The target was a FecR domain-containing protein from Alphaproteobacteria, and the sequence used may represent just one of its domains. Its binding site consisted of β-strands with backbone groups available for pairing, their adjoining loops, and a helix bearing hydrophobic and basic side chains.

Target sequence: MDLETSRPFQIRTPHAIASVRGTLYAVDVSPGATAVFVVQGQVQVGRRTGPGTVLLRPGEGVDVSPGAPLTVRRWPRERVSRLLSRFGR

Starting design, a 75-residue minibinder: MKKLKFKYFEFEDETTILGFNEKGNVVLPFESKNKKLVKKVLKYLEKKSKKSNEFKEIDLLKFEGEDYTILLIVQ

Modelled complex:
């Protein structure tokens, strides 16, 4: 059972809440921002405190930082690919 | 996610925790150059795994001000 009964998994960081179902994604946290990148599936990303959410599709990412808009961008895959090859080969 | 087992690894420039599901697949790599942070996160993840048969969320708020990367592989 996948979509209707799939349990959403959340990663909560100082800046963002990333909510996912059956996906492959990376979360890169620094003192000033949380970056979320999606390789497969969809991830809804919102601010931990404050308004705004975006829906990320494969090849997309977002930086979440205080005071900056949530802008969906395409991300260089080298950051994620290196991490994946290390553990998902 | 179901209950996970965690292992700690050191590489040249990064320290990593690997989470393993019941089938032995890697599902939750956590990585940072800050070795002390990784050890703290490992204790958190192991405690959380012992208290629950299921991972519904990971809350990293108590590690504010740190640099790290987490990869979720959910299939």
């Amino acid at each position: 059972m996948d979509l209707e009964t799939s349990r959403p998994f959340q990663i909560r960081t100082p800046h963002a809440i990333a909510s996912v179902r059956g996906t492959l994604y990376a979360v890169d946290v620094s003192p000033g921002a949380t970056a979320v990148f999606v390789v497969q599936g969809q991830v809804q990303v919102g601010r931990r405190t404050g308004p705004g959410t975006v829906l990320l599709r494969p090849g997309e990412g977002v930086d979440v930082s205080p005071g900056a808009p949530l802008t969906v961008r395409r991300w260089p895959r080298e950051r994620v690919s290196r991490l994946l090859s290390r553990f998902g080969r | 996610m179901k209950k996970l087992k965690f292992k700690y690894f050191e590489f040249e420039d990064e320290t990593t925790i690997l989470g393993f599901n019941e089938k032995g697949n890697v599902v939750l790599p956590f990585e940072s150059k800050n070795k002390k942070l990784v050890k703290k996160v490992l204790k958190y993840l192991e405690k959380k795994s012992k208290k629950s048969n299921e991972f519904k969320e990971i809350d990293l708020l108590k590690f504010e001000g740190e640099d790290y990367t987490i990869l979720l592989i959910v299939q």

At the start, binder strand 4 paired with the target's backbone at Gln10 and Arg12, while binder strand 5 ran along the target from Thr23 to Val29. Binder strand 3 faced Arg86 and Phe87 of the target's helix.

Every structure and verdict on binding here came from computation, not experiment. Each design was made from, and compared with, the best one so far, called the parent. Changes always refer to binder residues.

## Design 1: D59Y

With D59Y, the modelled interface deteriorated. In the parent, Asp59 of binder strand 4 lay against target Arg12. Tyrosine removed a negative charge beside that arginine and added a bulky ring, either of which could have hurt. The variant could not be placed reliably, so its contacts were unknown.

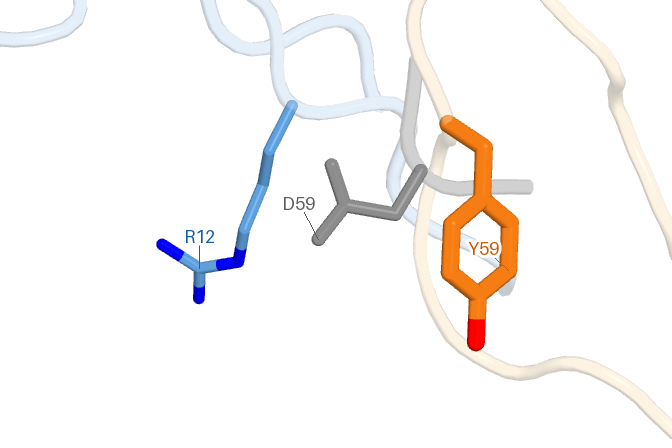
D59Y beside target Arg12, with the old side chain in gray, the new one in orange and the target in blue. Throughout, dashed lines are the polar contacts of just the one model drawn; the text counts only contacts that most of the models share.

## Design 2: K56E

K56E left the modelled interface essentially unchanged. The binder's loop residue Lys56 had sat close to the like charge of target Arg7. Glutamate made a salt bridge there and kept the backbone hydrogen bond to target Gln10. However, binder Glu54 lost its own bridge to that arginine, and binder Leu61 lost contact with target Thr13, so gains and losses may have cancelled.

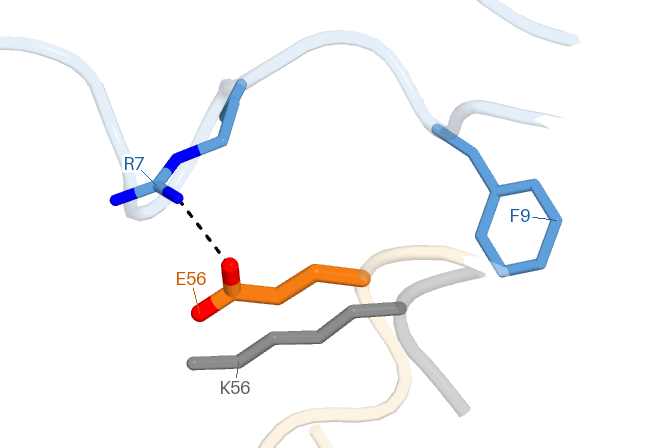
K56E with target Arg7 and Phe9.

## Design 3: D67I

The modelled interface deteriorated when D67I was introduced. Asp67, in the loop before binder strand 5, had rested against target Ser30. A branched hydrophobic residue may have suited this loop and its polar neighbour poorly, but there was no dependable model of the complex to check that idea.

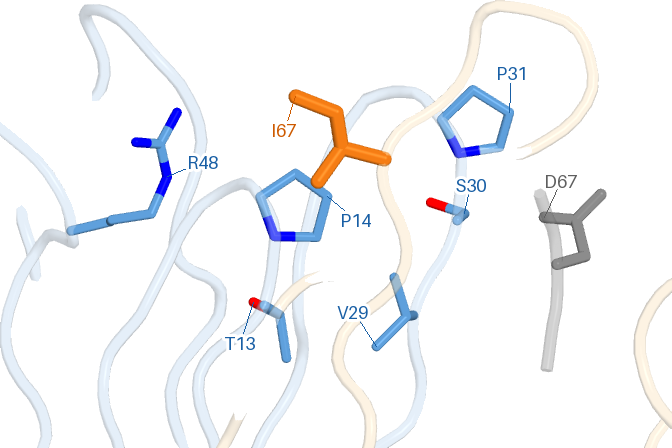
D67I laid onto the parent's pose, with target Thr13, Pro14, Val29, Ser30, Pro31 and Arg48.

## Design 4: E31D

E31D caused the modelled interface to deteriorate. Glu31 on binder strand 3 had formed a salt bridge with target Arg86. Aspartate offered the same charge on a side chain one carbon shorter and perhaps could not reach as well, although the variant's position was too uncertain to tell.

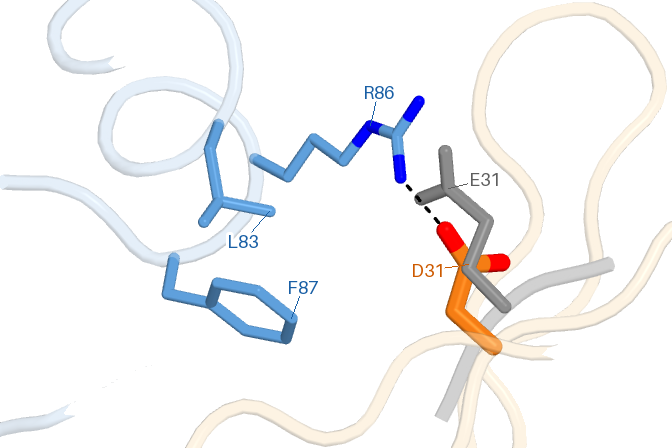
E31D with target Leu83, Arg86 and Phe87.

## Design 5: P29E and T69S

When P29E and T69S were made together, the modelled interface improved greatly. On binder strand 3, Glu29 touched target Phe87, as proline had. On strand 5, Ser69 kept threonine's hydrogen bond to target Asp28, added one to target Arg86 and also met Phe87.

Nearby, binder Leu71 gained contact with target Arg89 and binder Leu72 with target Ile11, while binder Val74 shifted its packing from target Gly22 to Phe9. Losing threonine's methyl group may have let the helix sit closer, and losing proline may have relaxed strand 3. Neither change was tested alone, and both were carried forward.

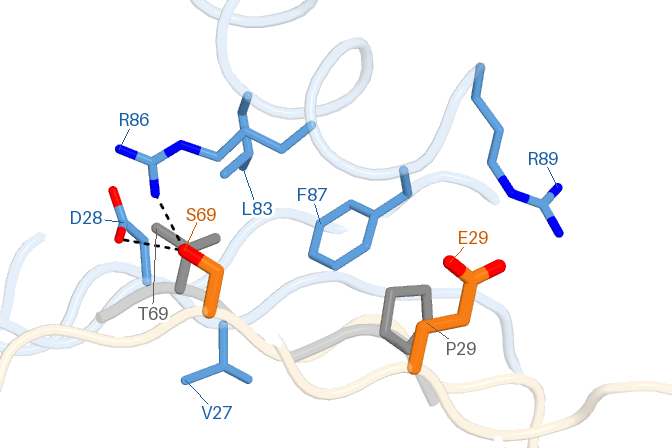
P29E and T69S with target Val27, Asp28, Leu83, Arg86, Phe87 and Arg89.

## Design 6: K56E

K56E was tried again on the new parent, and the modelled interface deteriorated. Here binder Lys56 made only its backbone hydrogen bond to target Gln10 and no longer crowded target Arg7, so there was presumably little repulsion to relieve. Glutamate kept that bond and gained packing and a salt bridge with the arginine. These contacts did not explain the decline.

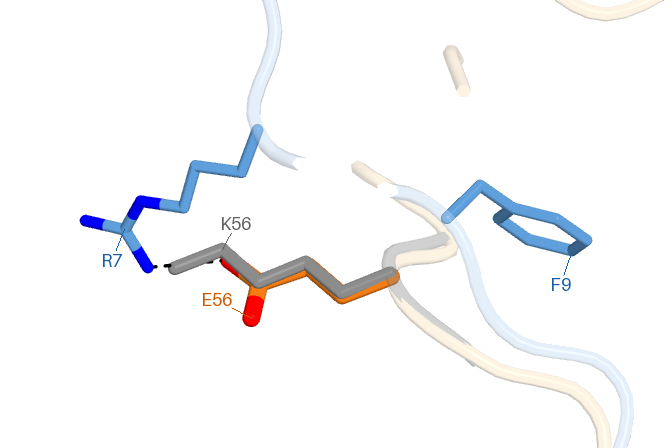
K56E in the new parent, with target Arg7 and Phe9.

## Design 7: K56D and L60E

Combining K56D with L60E made the modelled interface deteriorate sharply. Binder Lys56 and Leu60 flanked strand 4, bonding through their backbones to target Gln10 and Arg12 respectively. Extra acids around the binder's Glu57 and Asp59 may have unsettled this segment. No trustworthy placement emerged, and the blame could not be assigned to either change.

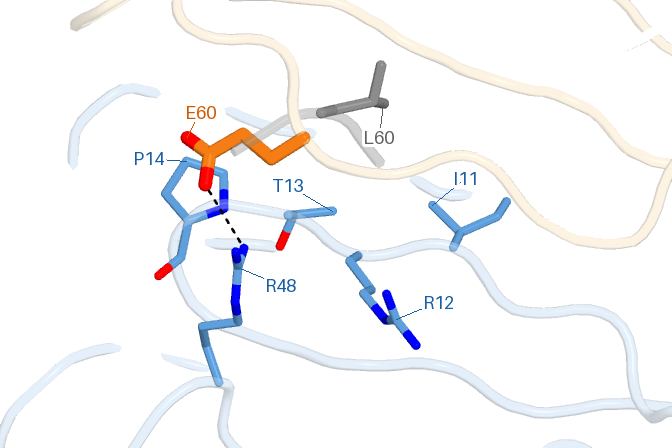
L60E with target Ile11, Arg12, Thr13, Pro14 and Arg48.

## Design 8: L61S

After L61S, the modelled interface held steady. Leu61, in the loop following binder strand 4, had leaned on target Arg48. Serine kept that contact, touched target Thr13 and made a backbone hydrogen bond to target Arg12, whose salt bridge passed from binder Asp59 to Glu57. The rearrangement brought no clear predicted benefit, and the parent kept leucine.

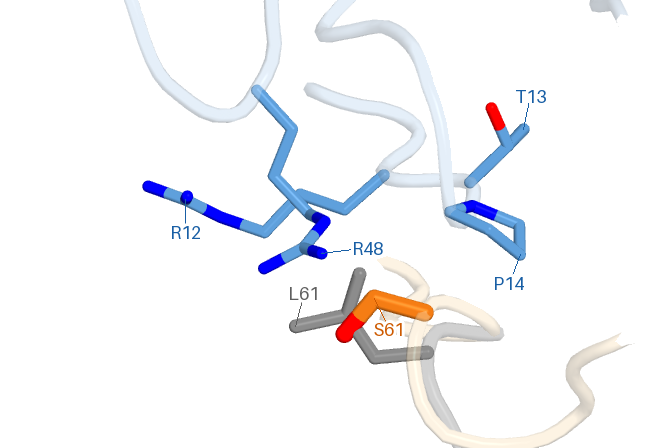
L61S with target Arg12, Thr13, Pro14 and Arg48.

## Design 9: L60Y

L60Y produced a large deterioration in the modelled interface. Binder Tyr60 preserved the backbone hydrogen bond to target Arg12 and reached target Ile11, but binder Ile70 lost its contact with that isoleucine. The ring may have displaced a better-fitting partner, so that its new contact cost more than it supplied.

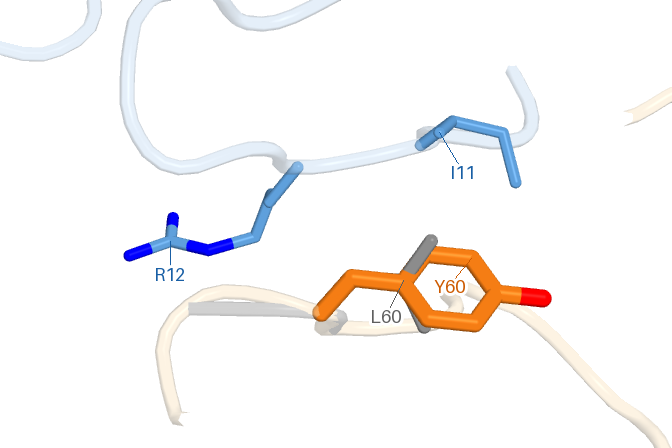
L60Y with target Ile11 and Arg12.

## Design 10: L72Q

The modelled interface improved with L72Q. Leu72 on binder strand 5 had nestled among target Phe9, Ile11 and Tyr25. Glutamine gave up the isoleucine but kept both aromatic contacts and the backbone pairing with the tyrosine, to which it added a side-chain hydrogen bond. The salt bridge to target Arg12 also moved from binder Asp59 to Glu57.

Glutamine probably suited this spot because its methylene groups could lie against the rings while its amide found a polar partner. The change joined the parent.

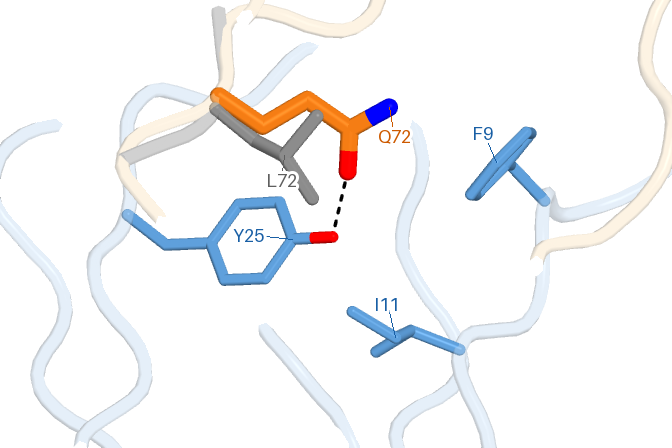
L72Q with target Phe9, Ile11 and Tyr25.

## Design 11: S69H

With S69H, the modelled interface deteriorated severely. Binder Ser69 had hydrogen-bonded to target Asp28 and Arg86 while touching Phe87. The histidine variant had no reliable bound arrangement. Since both threonine and serine had been accommodated, a plausible reading was that the space fitted a small hydroxyl-bearing residue but not a ring.

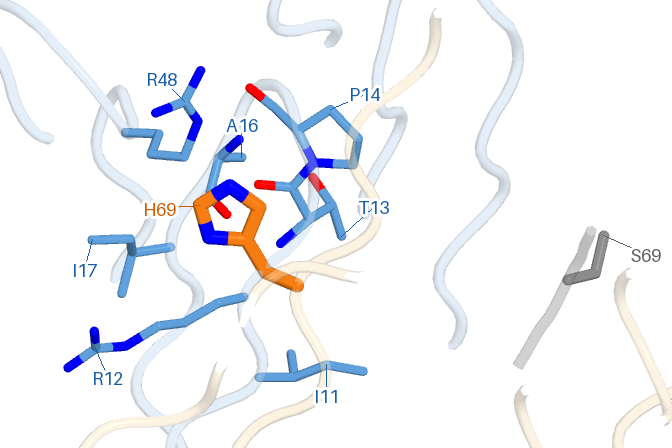
S69H laid onto the parent's pose, with target Ile11, Arg12, Thr13, Pro14, Ala16, Ile17 and Arg48.

## Design 12: L71I

L71I led the modelled interface to deteriorate. From binder strand 5, Leu71 had spanned target Leu24 and Ala26 on a strand and Phe87 on the helix. Isoleucine touched only the helix, at target Leu83 and Phe87. Moving the branch nearer the backbone apparently spoiled the fit, even with size and hydrophobicity conserved.

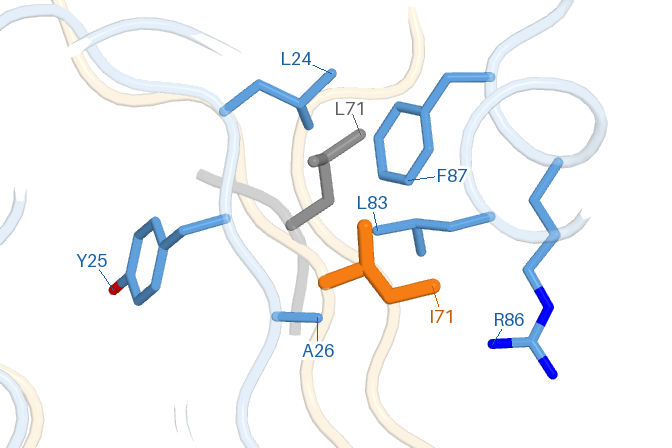
L71I with target Leu24, Tyr25, Ala26, Leu83, Arg86 and Phe87.

## Design 13: L61F and V74D

The modelled interface deteriorated markedly under L61F and V74D. Binder Leu61 had contacted target Pro14 and Arg48. Val74, on binder strand 5, had lain against target Phe9 and Val20 while pairing with the backbone of target Gly22 and Thr23. A charge in that hydrophobic patch was a likely liability, but the larger loop residue could also have contributed, and the variant's placement remained uncertain.

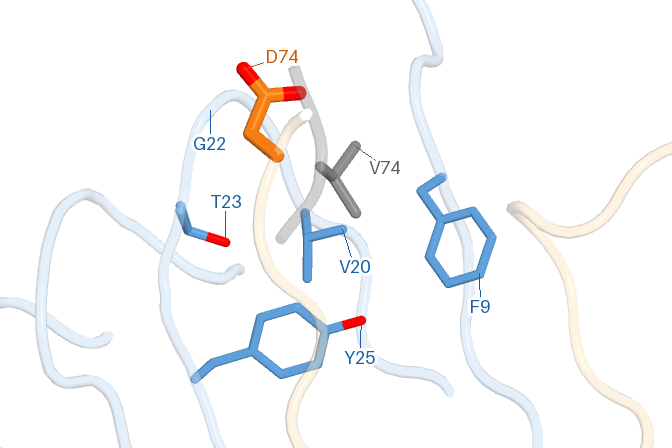
V74D with target Phe9, Val20, Gly22, Thr23 and Tyr25.

## Design 14: L61S

L61S returned, now in the parent carrying Gln72, and the modelled interface improved. Where leucine had pressed against target Pro14 and Arg48, serine only grazed those residues and target Arg12 and Thr13. Meanwhile, binder Ile58 gained contact with target Ile11.

A smaller loop residue may have let strand 4 settle against that isoleucine, which binder position 72 no longer touched. This could explain why the same change had been neutral in design 8. This time it was kept.

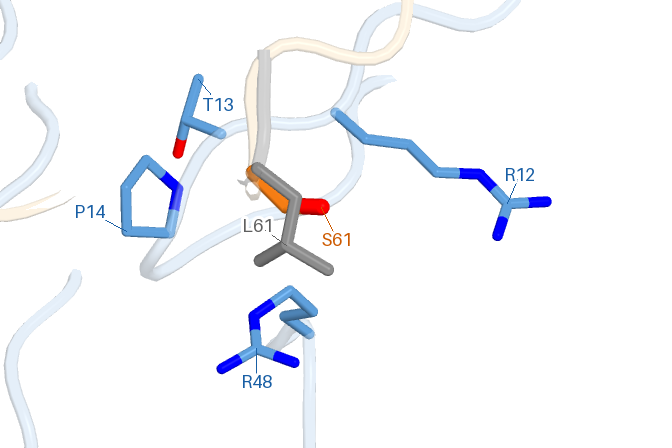
L61S in the Gln72 parent, with target Arg12, Thr13, Pro14 and Arg48.

## Design 15: E31K

E31K made no appreciable difference to the modelled interface and was not retained. In this parent, binder Glu31 touched target Arg86 and Phe87 without a salt bridge. Lysine did likewise, while binder Glu14 picked up a bridge to the arginine. Alongside E31D, this suggested that length mattered more than charge, though the two were tested in different parents.

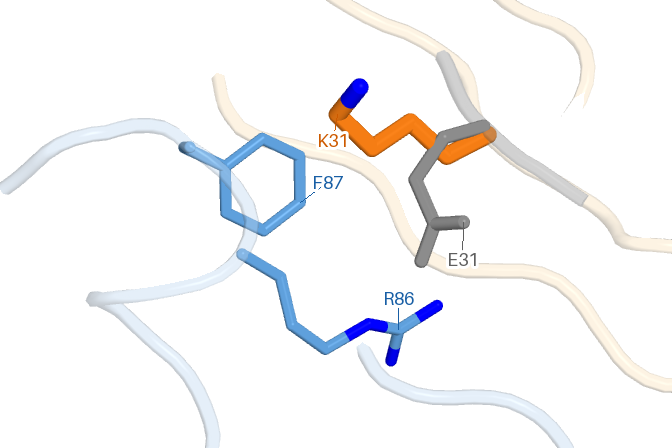
E31K with target Arg86 and Phe87.

## Design 16: K56T

The modelled interface was much the same with K56T, so lysine stayed. Binder Thr56 made the same backbone hydrogen bond to target Gln10, an interaction that did not require lysine's long, charged side chain.

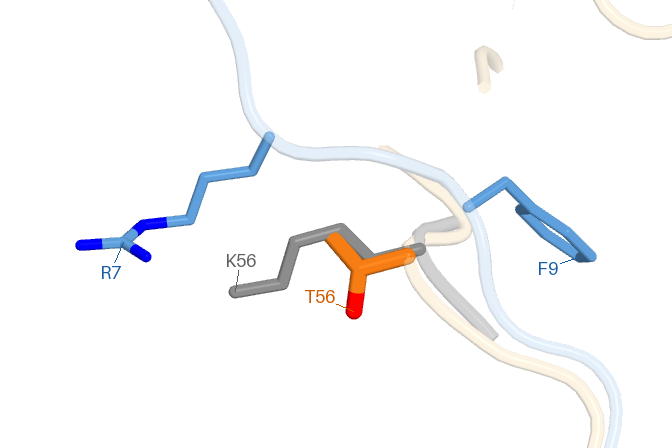
K56T with target Arg7 and Phe9.

## Design 17: D67S

With D67S, the modelled interface neither improved nor deteriorated noticeably, and the parent stood. Binder Asp67 had rested on target Ser30, whereas serine only brushed target Val29, Ser30 and Pro31. Given the earlier result with isoleucine, this loop seemed to prefer a small polar residue, charged or not.

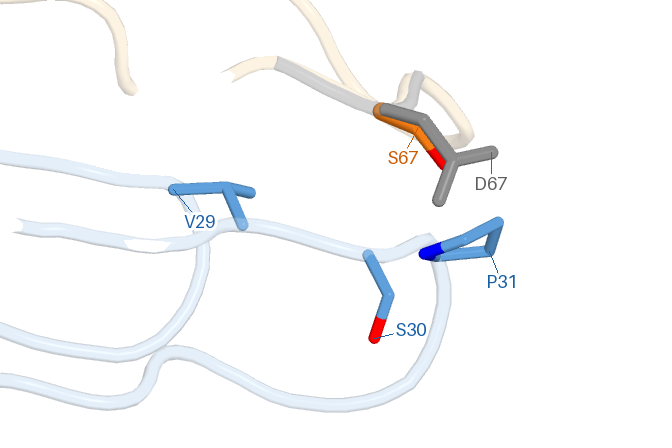
D67S with target Val29, Ser30 and Pro31.

## Design 18: I73K

I73K left the modelled interface about level and was not adopted. Ile73 on binder strand 5 had contacted target Leu24, while lysine merely skimmed target Thr23 and Leu24. That hydrophobic contact therefore appeared to contribute little.

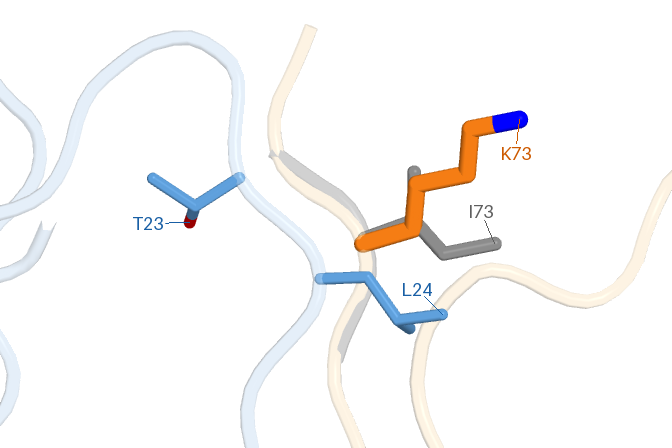
I73K with target Thr23 and Leu24.

## Design 19: Q72A

Q72A made the modelled interface deteriorate steeply. Binder Ala72 still touched target Tyr25 and paired with its backbone, but the side-chain hydrogen bond and the contact with target Phe9 disappeared. Binder Ile58 also parted from target Ile11. Alanine was probably too short to fill a space that leucine and glutamine had both occupied.

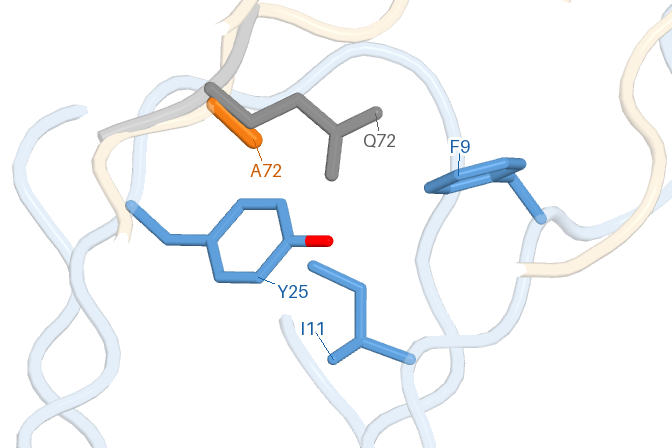
Q72A with target Phe9, Ile11 and Tyr25.

## The best design and what the predictions favored

Design 14 was the best overall, carrying P29E, L61S, T69S and L72Q. Its modelled interface was confidently predicted and greatly improved over the start.

Final sequence: MKKLKFKYFEFEDETTILGFNEKGNVVLEFESKNKKLVKKVLKYLEKKSKKSNEFKEIDLSKFEGEDYSILQIVQ

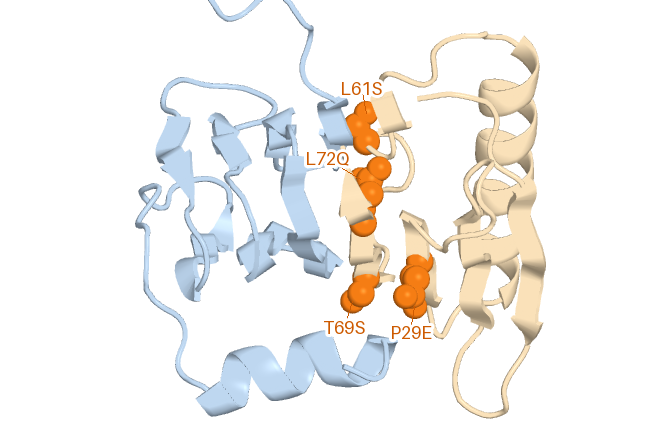
The whole final complex, with the target in pale blue, the binder in pale orange and the side chains that differ from the start as orange spheres.

The predictions favored a binder that paired backbone to backbone with the target in two places: binder residues 56 to 60 along target Gln10 to Arg12, and binder residues 68 to 74 along target Gly22 to Val29. Hydrophobic side chains at binder Ile58, Ile70 and Val74 covered the target's Phe9, Ile11 and Val20 patch.

The clearest preferences lay on binder strand 5. Position 72 favored glutamine, long enough to meet target Phe9 and able to hydrogen-bond to target Tyr25. Position 71 favored leucine, which spanned the target's strand and helix. A small hydroxyl-bearing serine at 69, introduced together with binder Glu29, linked target Asp28 and Arg86. Elsewhere on the binder, the predictions favored leucine at 60, a long side chain at 31, a small polar one at 67 and, once Gln72 was present, serine at 61. Position 56 tolerated threonine, and 73 tolerated lysine.

The predictions disfavored rings at binder positions 60 and 69, isoleucine at 67 or 71, and shortening to aspartate at 31 or alanine at 72. Acids at 60 and 74 were suspect, though each was tested only alongside another change. An acid at 56 never improved the modelled interface, even when it formed a salt bridge with target Arg7.